# Binding the ENTH domain of Arabidopsis At5g10410

A binder at this site must cover aliphatic and aromatic side chains on several helices while accommodating the charged groups beside them and a polar, proline-rich loop. The target is the ENTH domain of the putative clathrin assembly protein At5g10410 from Arabidopsis thaliana. All structures and outcomes here are computed predictions, untested by experiment.

Target: FGSTAVKYIHLALLKSTTRTPNKPPNSDYVSAVISYSNSRYAPAAFSAALWRLRVTKNAIVATKSLIVIHKLIKSSRDKFEGLGHGRNNLKLNEFSDKSSNLTLELSQWIRWYGQYLDRLSWVPKVLGSFP

Starting minibinder: SDYDEEDEKEIEQEEEASPEEKFEAQRALLINLVALLLELFGDQLSPADKRRFEEYIEALRKAKLGNFPRVRSRVLRELHKINKRVA

Folding the sequences together gives this model.
Amino acid sequence: FGSTAVKYIHLALLKSTTRTPNKPPNSDYVSAVISYSNSRYAPAAFSAALWRLRVTKNAIVATKSLIVIHKLIKSSRDKFEGLGHGRNNLKLNEFSDKSSNLTLELSQWIRWYGQYLDRLSWVPKVLGSFP
Amino acid sequence: SDYDEEDEKEIEQEEEASPEEKFEAQRALLINLVALLLELFGDQLSPADKRRFEEYIEALRKAKLGNFPRVRSRVLRELHKINKRVA
Repeated sequence: FGSTAVKYIHLALLKSTTRTPNKPPNSDYVSAVISYSNSRYAPAAFSAALWRLRVTKNAIVATKSLIVIHKLIKSSRDKFEGLGHGRNNLKLNEFSDKSSNLTLELSQWIRWYGQYLDRLSWVPKVLGSFP
Repeated sequence: SDYDEEDEKEIEQEEEASPEEKFEAQRALLINLVALLLELFGDQLSPADKRRFEEYIEALRKAKLGNFPRVRSRVLRELHKINKRVA
């Protein structure tokens, strides 16, 4: 059962983060991934999204993956545990997709959005200490 | 692998797309992105920033092939500034 659920999470994540510019992250597949955010499979959901983000050179895939990660963080009762304990979990500081003018411009935004999400995943662990 | 098949078909379609089709796809992408960010940042956005997001969506909806690069660049620059304000 566990390997079946993990395989399904991975497939749903891939279907949520396609290269197609005119399609948003598919809402059914996104909802399926997010449904695991408070279950024993939450680490698998975050790992799949992180893997997708780390292996892609495509700005559209990266953008969709970041959107899914943001949704996972917001839906998870323990947001810090979802991305791990270190900083720079997203490793986007050097992301650049030079295939078009759009993807170049998106790459700049992706780098900033990645920094924001990386901070967001850390903050809930520091109880009562938010700037 | 099975996971790459759909991506390969979409790449082939994109490479064959007319300039108009590419414009429509990119406009739709940005509209969807701004709308999703409006939802996701939600309670972290000031009322003024929420109005700005709605203005970006409307500007993208009104965009034409000829002025899309200018509209696109403006929206992405403004989104970049929002990250600083919600951080």

Helices 2 and 4 of the binder lie against the target's helices, and helix 1 meets the loop. Each mutant is built on, and compared with, the incumbent, the best design so far. Target residues are labelled as such; all others are the binder's.

## p.Asp2Val/p.Arg74Met

This mutant scores level with the starting design, which remains the incumbent. In the N-terminal loop, Val2 reaches target Trp51, whereas aspartate has no stable partner. Position 74 in helix 4 stays unengaged, and Leu33 loses target Thr63.

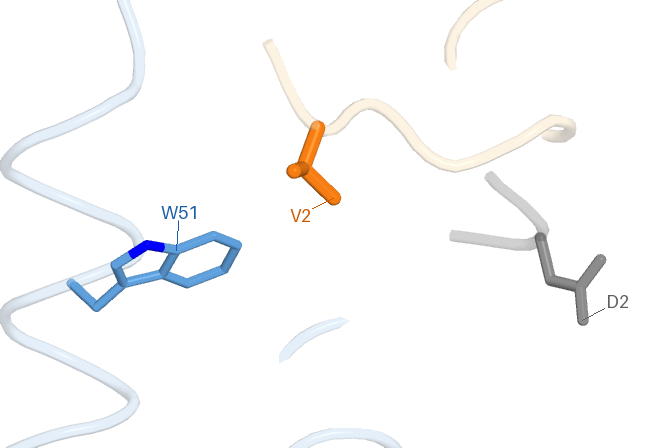
The p.Asp2Val site and target Trp51, with the old binder overlaid on the new pose (old side chain gray, new orange, target blue). The close-ups each come from a single predicted structure, whose polar contacts are dashed; the text follows the consensus of the predictions, so the two can differ.

## p.Ala25Asn/p.Leu76Ile

The prediction is essentially unchanged, so neither mutation is kept. Asn25 in helix 2 adds a hydrogen bond to target Asn22, and Ile76 in helix 4 adds contact with target Leu106. Packing lost elsewhere along helix 2 may offset both.

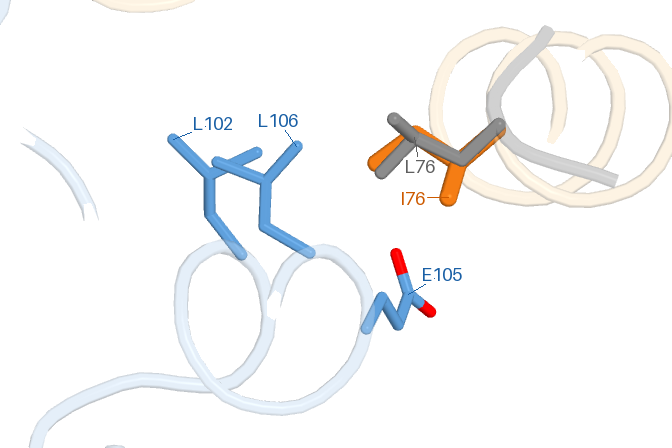
The p.Leu76Ile site beside target Leu102, Glu105 and Leu106.

## p.Glu10Ala/p.Ala25Asn

This pair gives a predicted gain and becomes the incumbent. In helix 1, Ala10 gives up glutamate's hydrogen bond to target Thr20 and rests against target Arg19. Asn25 again bonds to target Asn22 and also touches target Pro21. The earlier tie with Asn25 hints that Ala10 matters, but neither mutation is isolated.

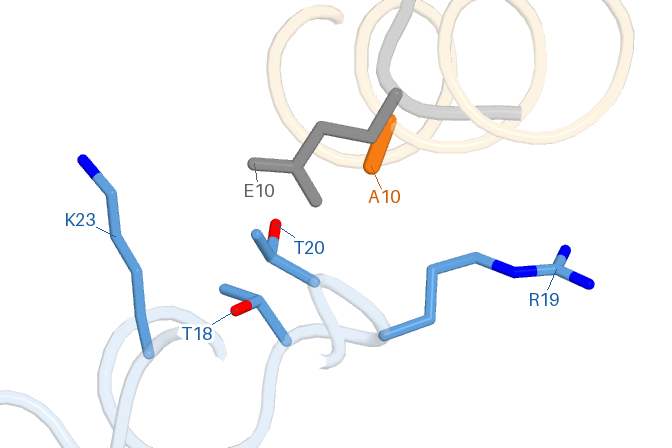
The p.Glu10Ala site with target Thr18, Arg19, Thr20 and Lys23.

## p.Asp7Tyr/p.Ala28Ser

The predicted loss is large, and the incumbent stays. Tyr7 in helix 1 packs and hydrogen-bonds with target Arg19, which aspartate only grazes. However, Ser28 loses most of alanine's contact with target Asn22, and Asn25 loses its hydrogen bond there. A disturbed fit along this loop may be responsible.

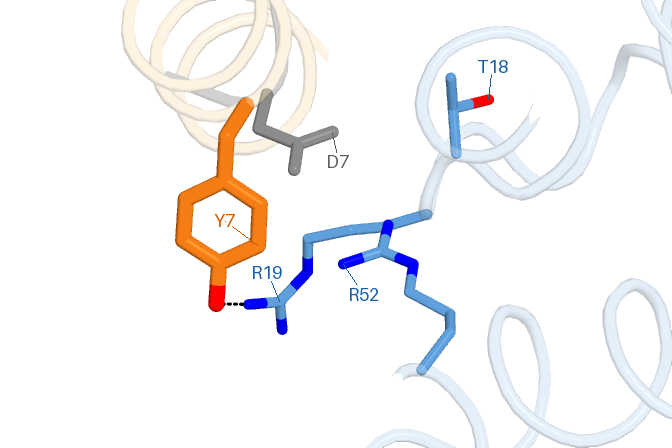
The p.Asp7Tyr site with target Thr18, Arg19 and Arg52.

## p.Asp2Val/p.Asp4Thr/p.Leu29Phe

The mutant outperforms the incumbent in silico and replaces it. Phe29 in helix 2 keeps leucine's contacts with target Pro21 and Ile60 and extends to target Thr63 and Leu106, plausibly filling a hydrophobic recess. Replacing unengaged aspartates, Val2 meets target Trp51, Arg52 and Val55, and Thr4 meets target Leu14. The credit belongs to the set.

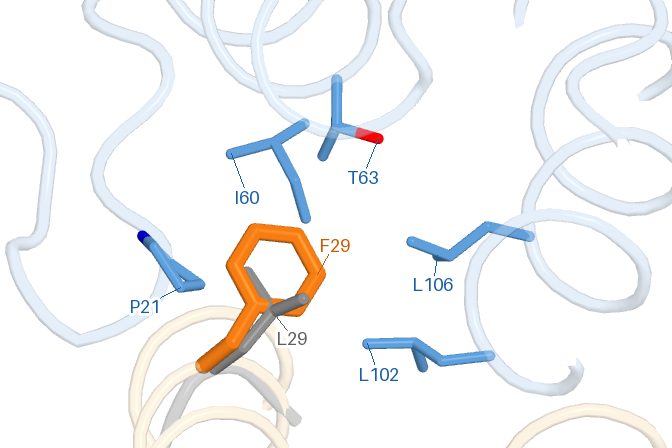
The p.Leu29Phe site among target Pro21, Ile60, Thr63, Leu102 and Leu106.

## p.Gln26Asp/p.Leu76Ile

A tie leaves the incumbent in place. Asp26 in helix 2 touches target Leu102 as glutamine does, and Ile76 retains leucine's partners, target Glu105 and Leu106.

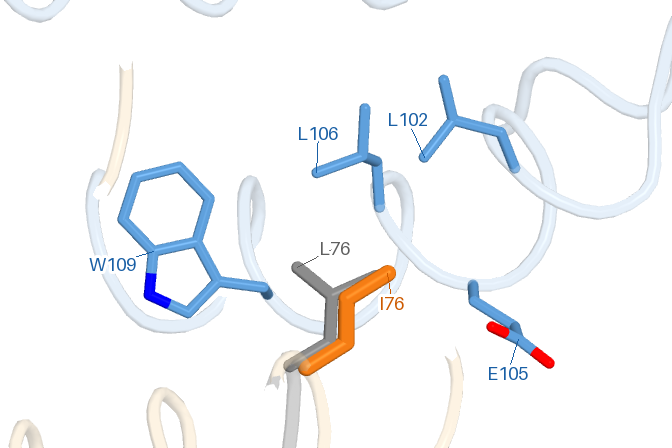
The p.Leu76Ile site with target Leu102, Glu105, Leu106 and Trp109.

## p.Thr4Trp/p.Ile11Tyr/p.Asn83Tyr

This mutant scores below the incumbent and is dropped. Trp4 adds contact with target Arg52, and Tyr11 in helix 1 hydrogen-bonds to target Asn58. In helix 4, Tyr83 replaces a loosely engaged asparagine and reaches target Trp112, Tyr116 and Arg119. Yet Val2, Ala10 and Asn25 each lose a contact, suggesting that the bulky rings displace existing packing.

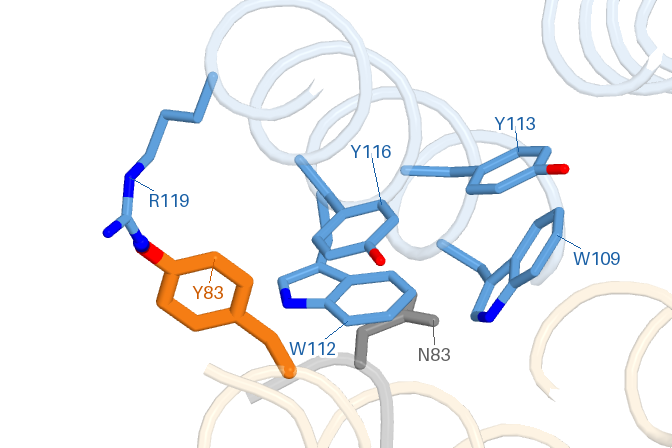
The p.Asn83Tyr site with target Trp109, Trp112, Tyr113, Tyr116 and Arg119.

## p.His80Val/p.Asn83Ile

No clear change is predicted, and the incumbent stands. Position 80 shifts from target Trp112 to target Trp109, while Ile83 settles against the former. Aliphatic groups suit indole faces, but contacts with target Tyr113 and Tyr116 lapse elsewhere.

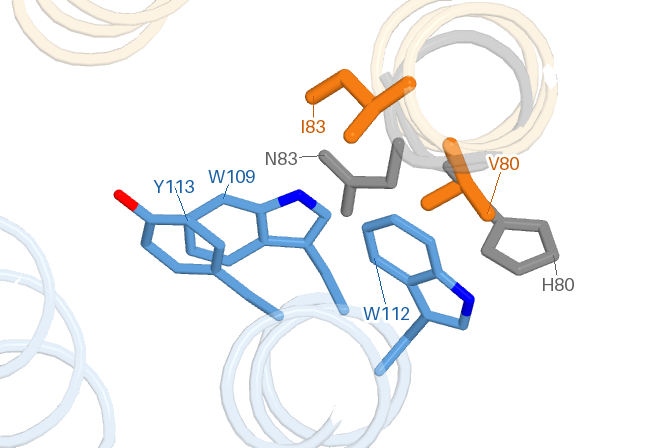
The p.His80Val/p.Asn83Ile sites with target Trp109, Trp112 and Tyr113.

## p.Ser73Arg/p.Leu76Ile

The pair scores on a par with the incumbent and is not retained. Arg73 in helix 4 forfeits serine's hydrogen bond to target Glu105 without forming a salt bridge. Ile76 again reproduces leucine's contacts.

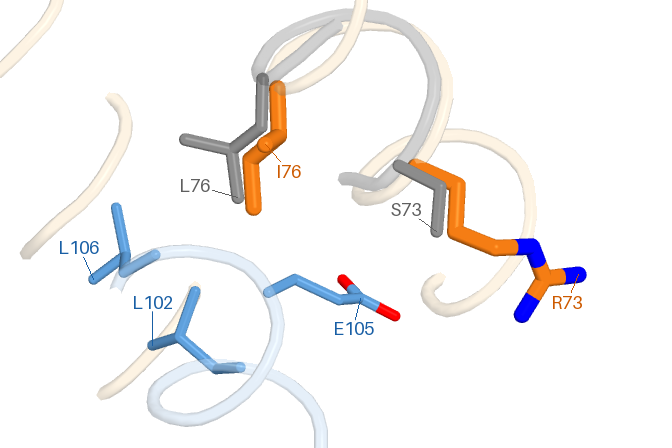
The p.Ser73Arg/p.Leu76Ile sites with target Leu102, Glu105 and Leu106.

## p.Ile11Gln/p.Leu79Phe

The mutant underperforms in silico and is set aside. Gln11 adds a hydrogen bond to target Arg19, and Phe79 in helix 4 lies against target Trp109, which leucine only brushes. These additions do not explain the loss; packing surrendered by Val2, Asn25 and Leu37 might.

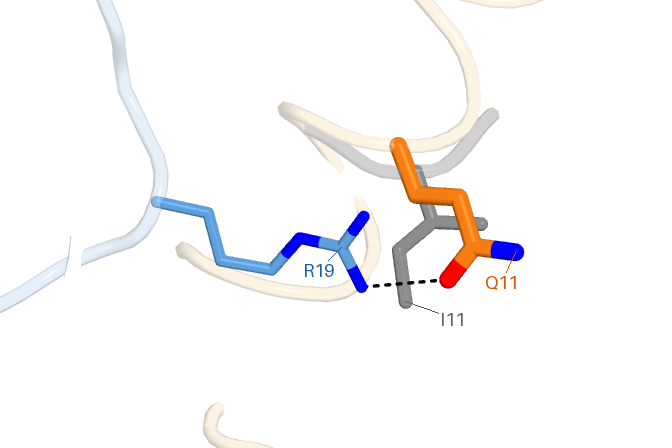
The p.Ile11Gln site beside target Arg19.

## p.Glu14Trp/p.Ser73Arg

The result is neutral, so the incumbent holds. Arg73 now forms a salt bridge with target Glu105, apparently worth little more than serine's hydrogen bond. Trp14 in helix 1 trades a marginal contact with target Arg19 for one with target Ser100.

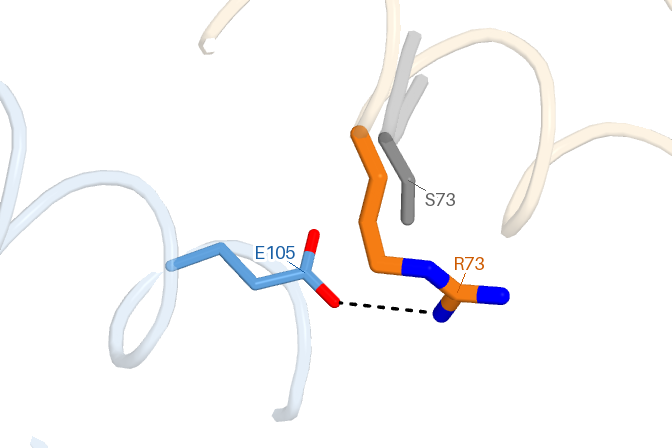
The p.Ser73Arg site beside target Glu105.

## p.Leu37Gln/p.Leu79Met

This mutant scores above the incumbent, and both mutations are carried forward. Gln37 in helix 2 stays against target Trp109 and exchanges leucine's packing with target Tyr113 for a hydrogen bond. Met79 firms up the contact with target Trp109, perhaps because a flexible chain fits more easily than phenylalanine. Their contributions cannot be separated.

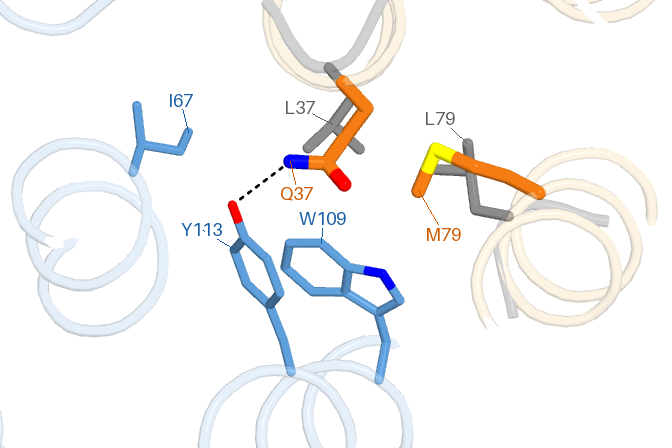
The p.Leu37Gln/p.Leu79Met sites with target Ile67, Trp109 and Tyr113.

## p.Asn25Phe/p.Arg72His

Neither gain nor loss is predicted, and the incumbent remains. Phe25 covers target Pro21 and Asn22 as asparagine does. His72 in helix 4 replaces the salt bridge to target Glu105 with a hydrogen bond and releases target Asn101.

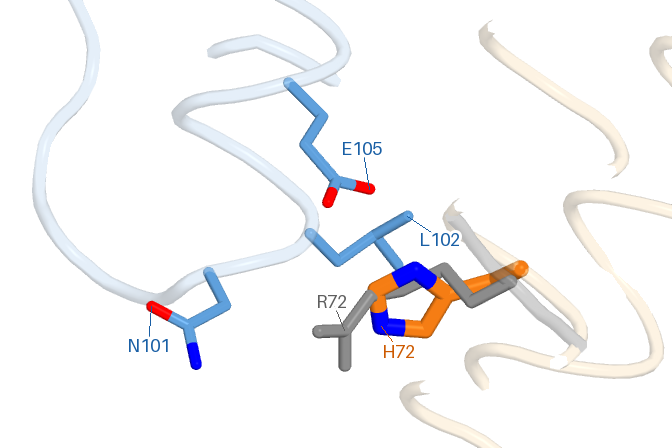
The p.Arg72His site with target Asn101, Leu102 and Glu105.

## p.Ile11Trp/p.Asn83Leu/p.Lys84Val

The mutant roughly matches the incumbent and is not adopted. Trp11 keeps the contact with target Arg19, and Val84 that with target Trp112. Leu83 substitutes packing for the hydrogen bond that asparagine now makes to target Trp109, seemingly an even trade.

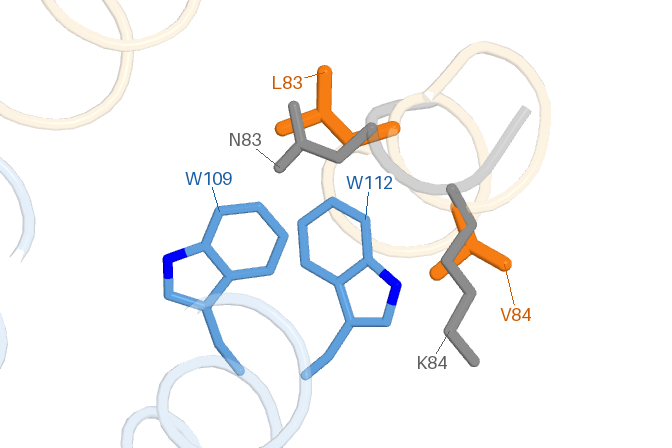
The p.Asn83Leu/p.Lys84Val sites with target Trp109 and Trp112.

## p.Ala28Ser/p.His80Ser

The incumbent survives a tie. Ser28 keeps alanine's contact with target Asn22 and hydrogen-bonds to its backbone, so serine here is not always harmful. The short Ser80 loses most of histidine's contact with target Trp109 and Trp112.

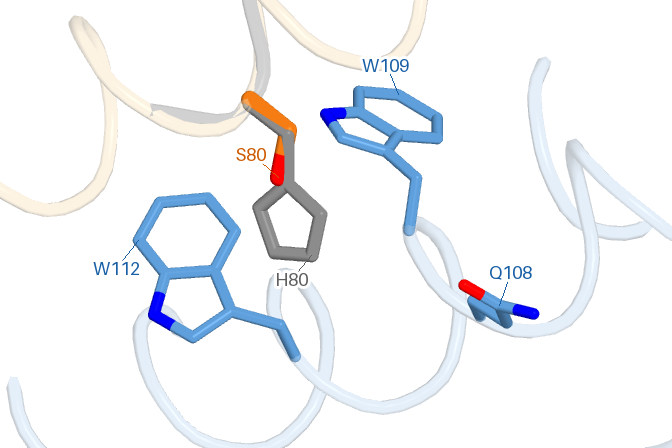
The p.His80Ser site with target Gln108, Trp109 and Trp112.

## The resulting design

The best design carries p.Asp2Val/p.Asp4Thr/p.Glu10Ala/p.Ala25Asn/p.Leu29Phe/p.Leu37Gln/p.Leu79Met. It scores far above the start, with a confidently modelled interface.

Final sequence: SVYTEEDEKAIEQEEEASPEEKFENQRAFLINLVALQLELFGDQLSPADKRRFEEYIEALRKAKLGNFPRVRSRVLREMHKINKRVA

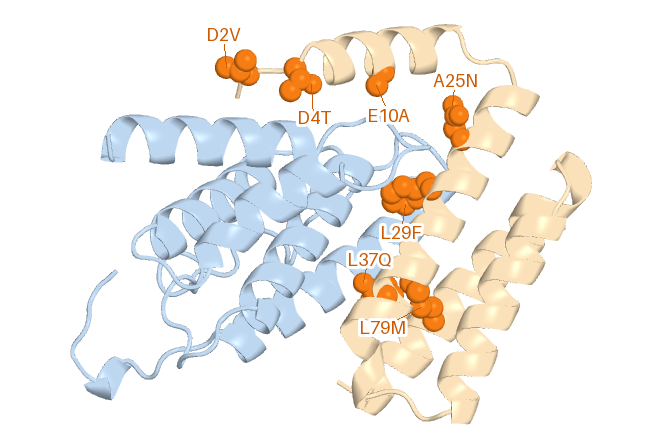
The final complex, with the target pale blue, the binder pale orange and the mutated side chains as orange spheres.

## What the target asks of a binder

The predictions favor a hydrophobic face on helix 2: Phe29, Leu33, Leu36, Leu40 and Phe41 span the surface from target Pro21 and Ile60 to target Tyr116. Within that face, Gln37 offers an amide to target Tyr113. On helix 4, Met79, His80 and Asn83 cover target Trp109 and Trp112, although positions 80 and 83 tolerate aliphatic replacements.

At the margins, the models place polar or basic residues at 72 and 73 beside target Glu105, and Glu39 and Asp43 against target Lys71 and Lys74. Thr4 covers target Leu14, while Asp7, Ala10, Ile11, Asn25 and Ala28 follow the target loop.

The predictions disfavor the combinations containing tyrosine at 7, glutamine at 11 with phenylalanine at 79, or aromatics at 4, 11 and 83 together. Each adds local contacts while loosening Asn25's hold on the target loop, so added bulk is best judged across the whole interface.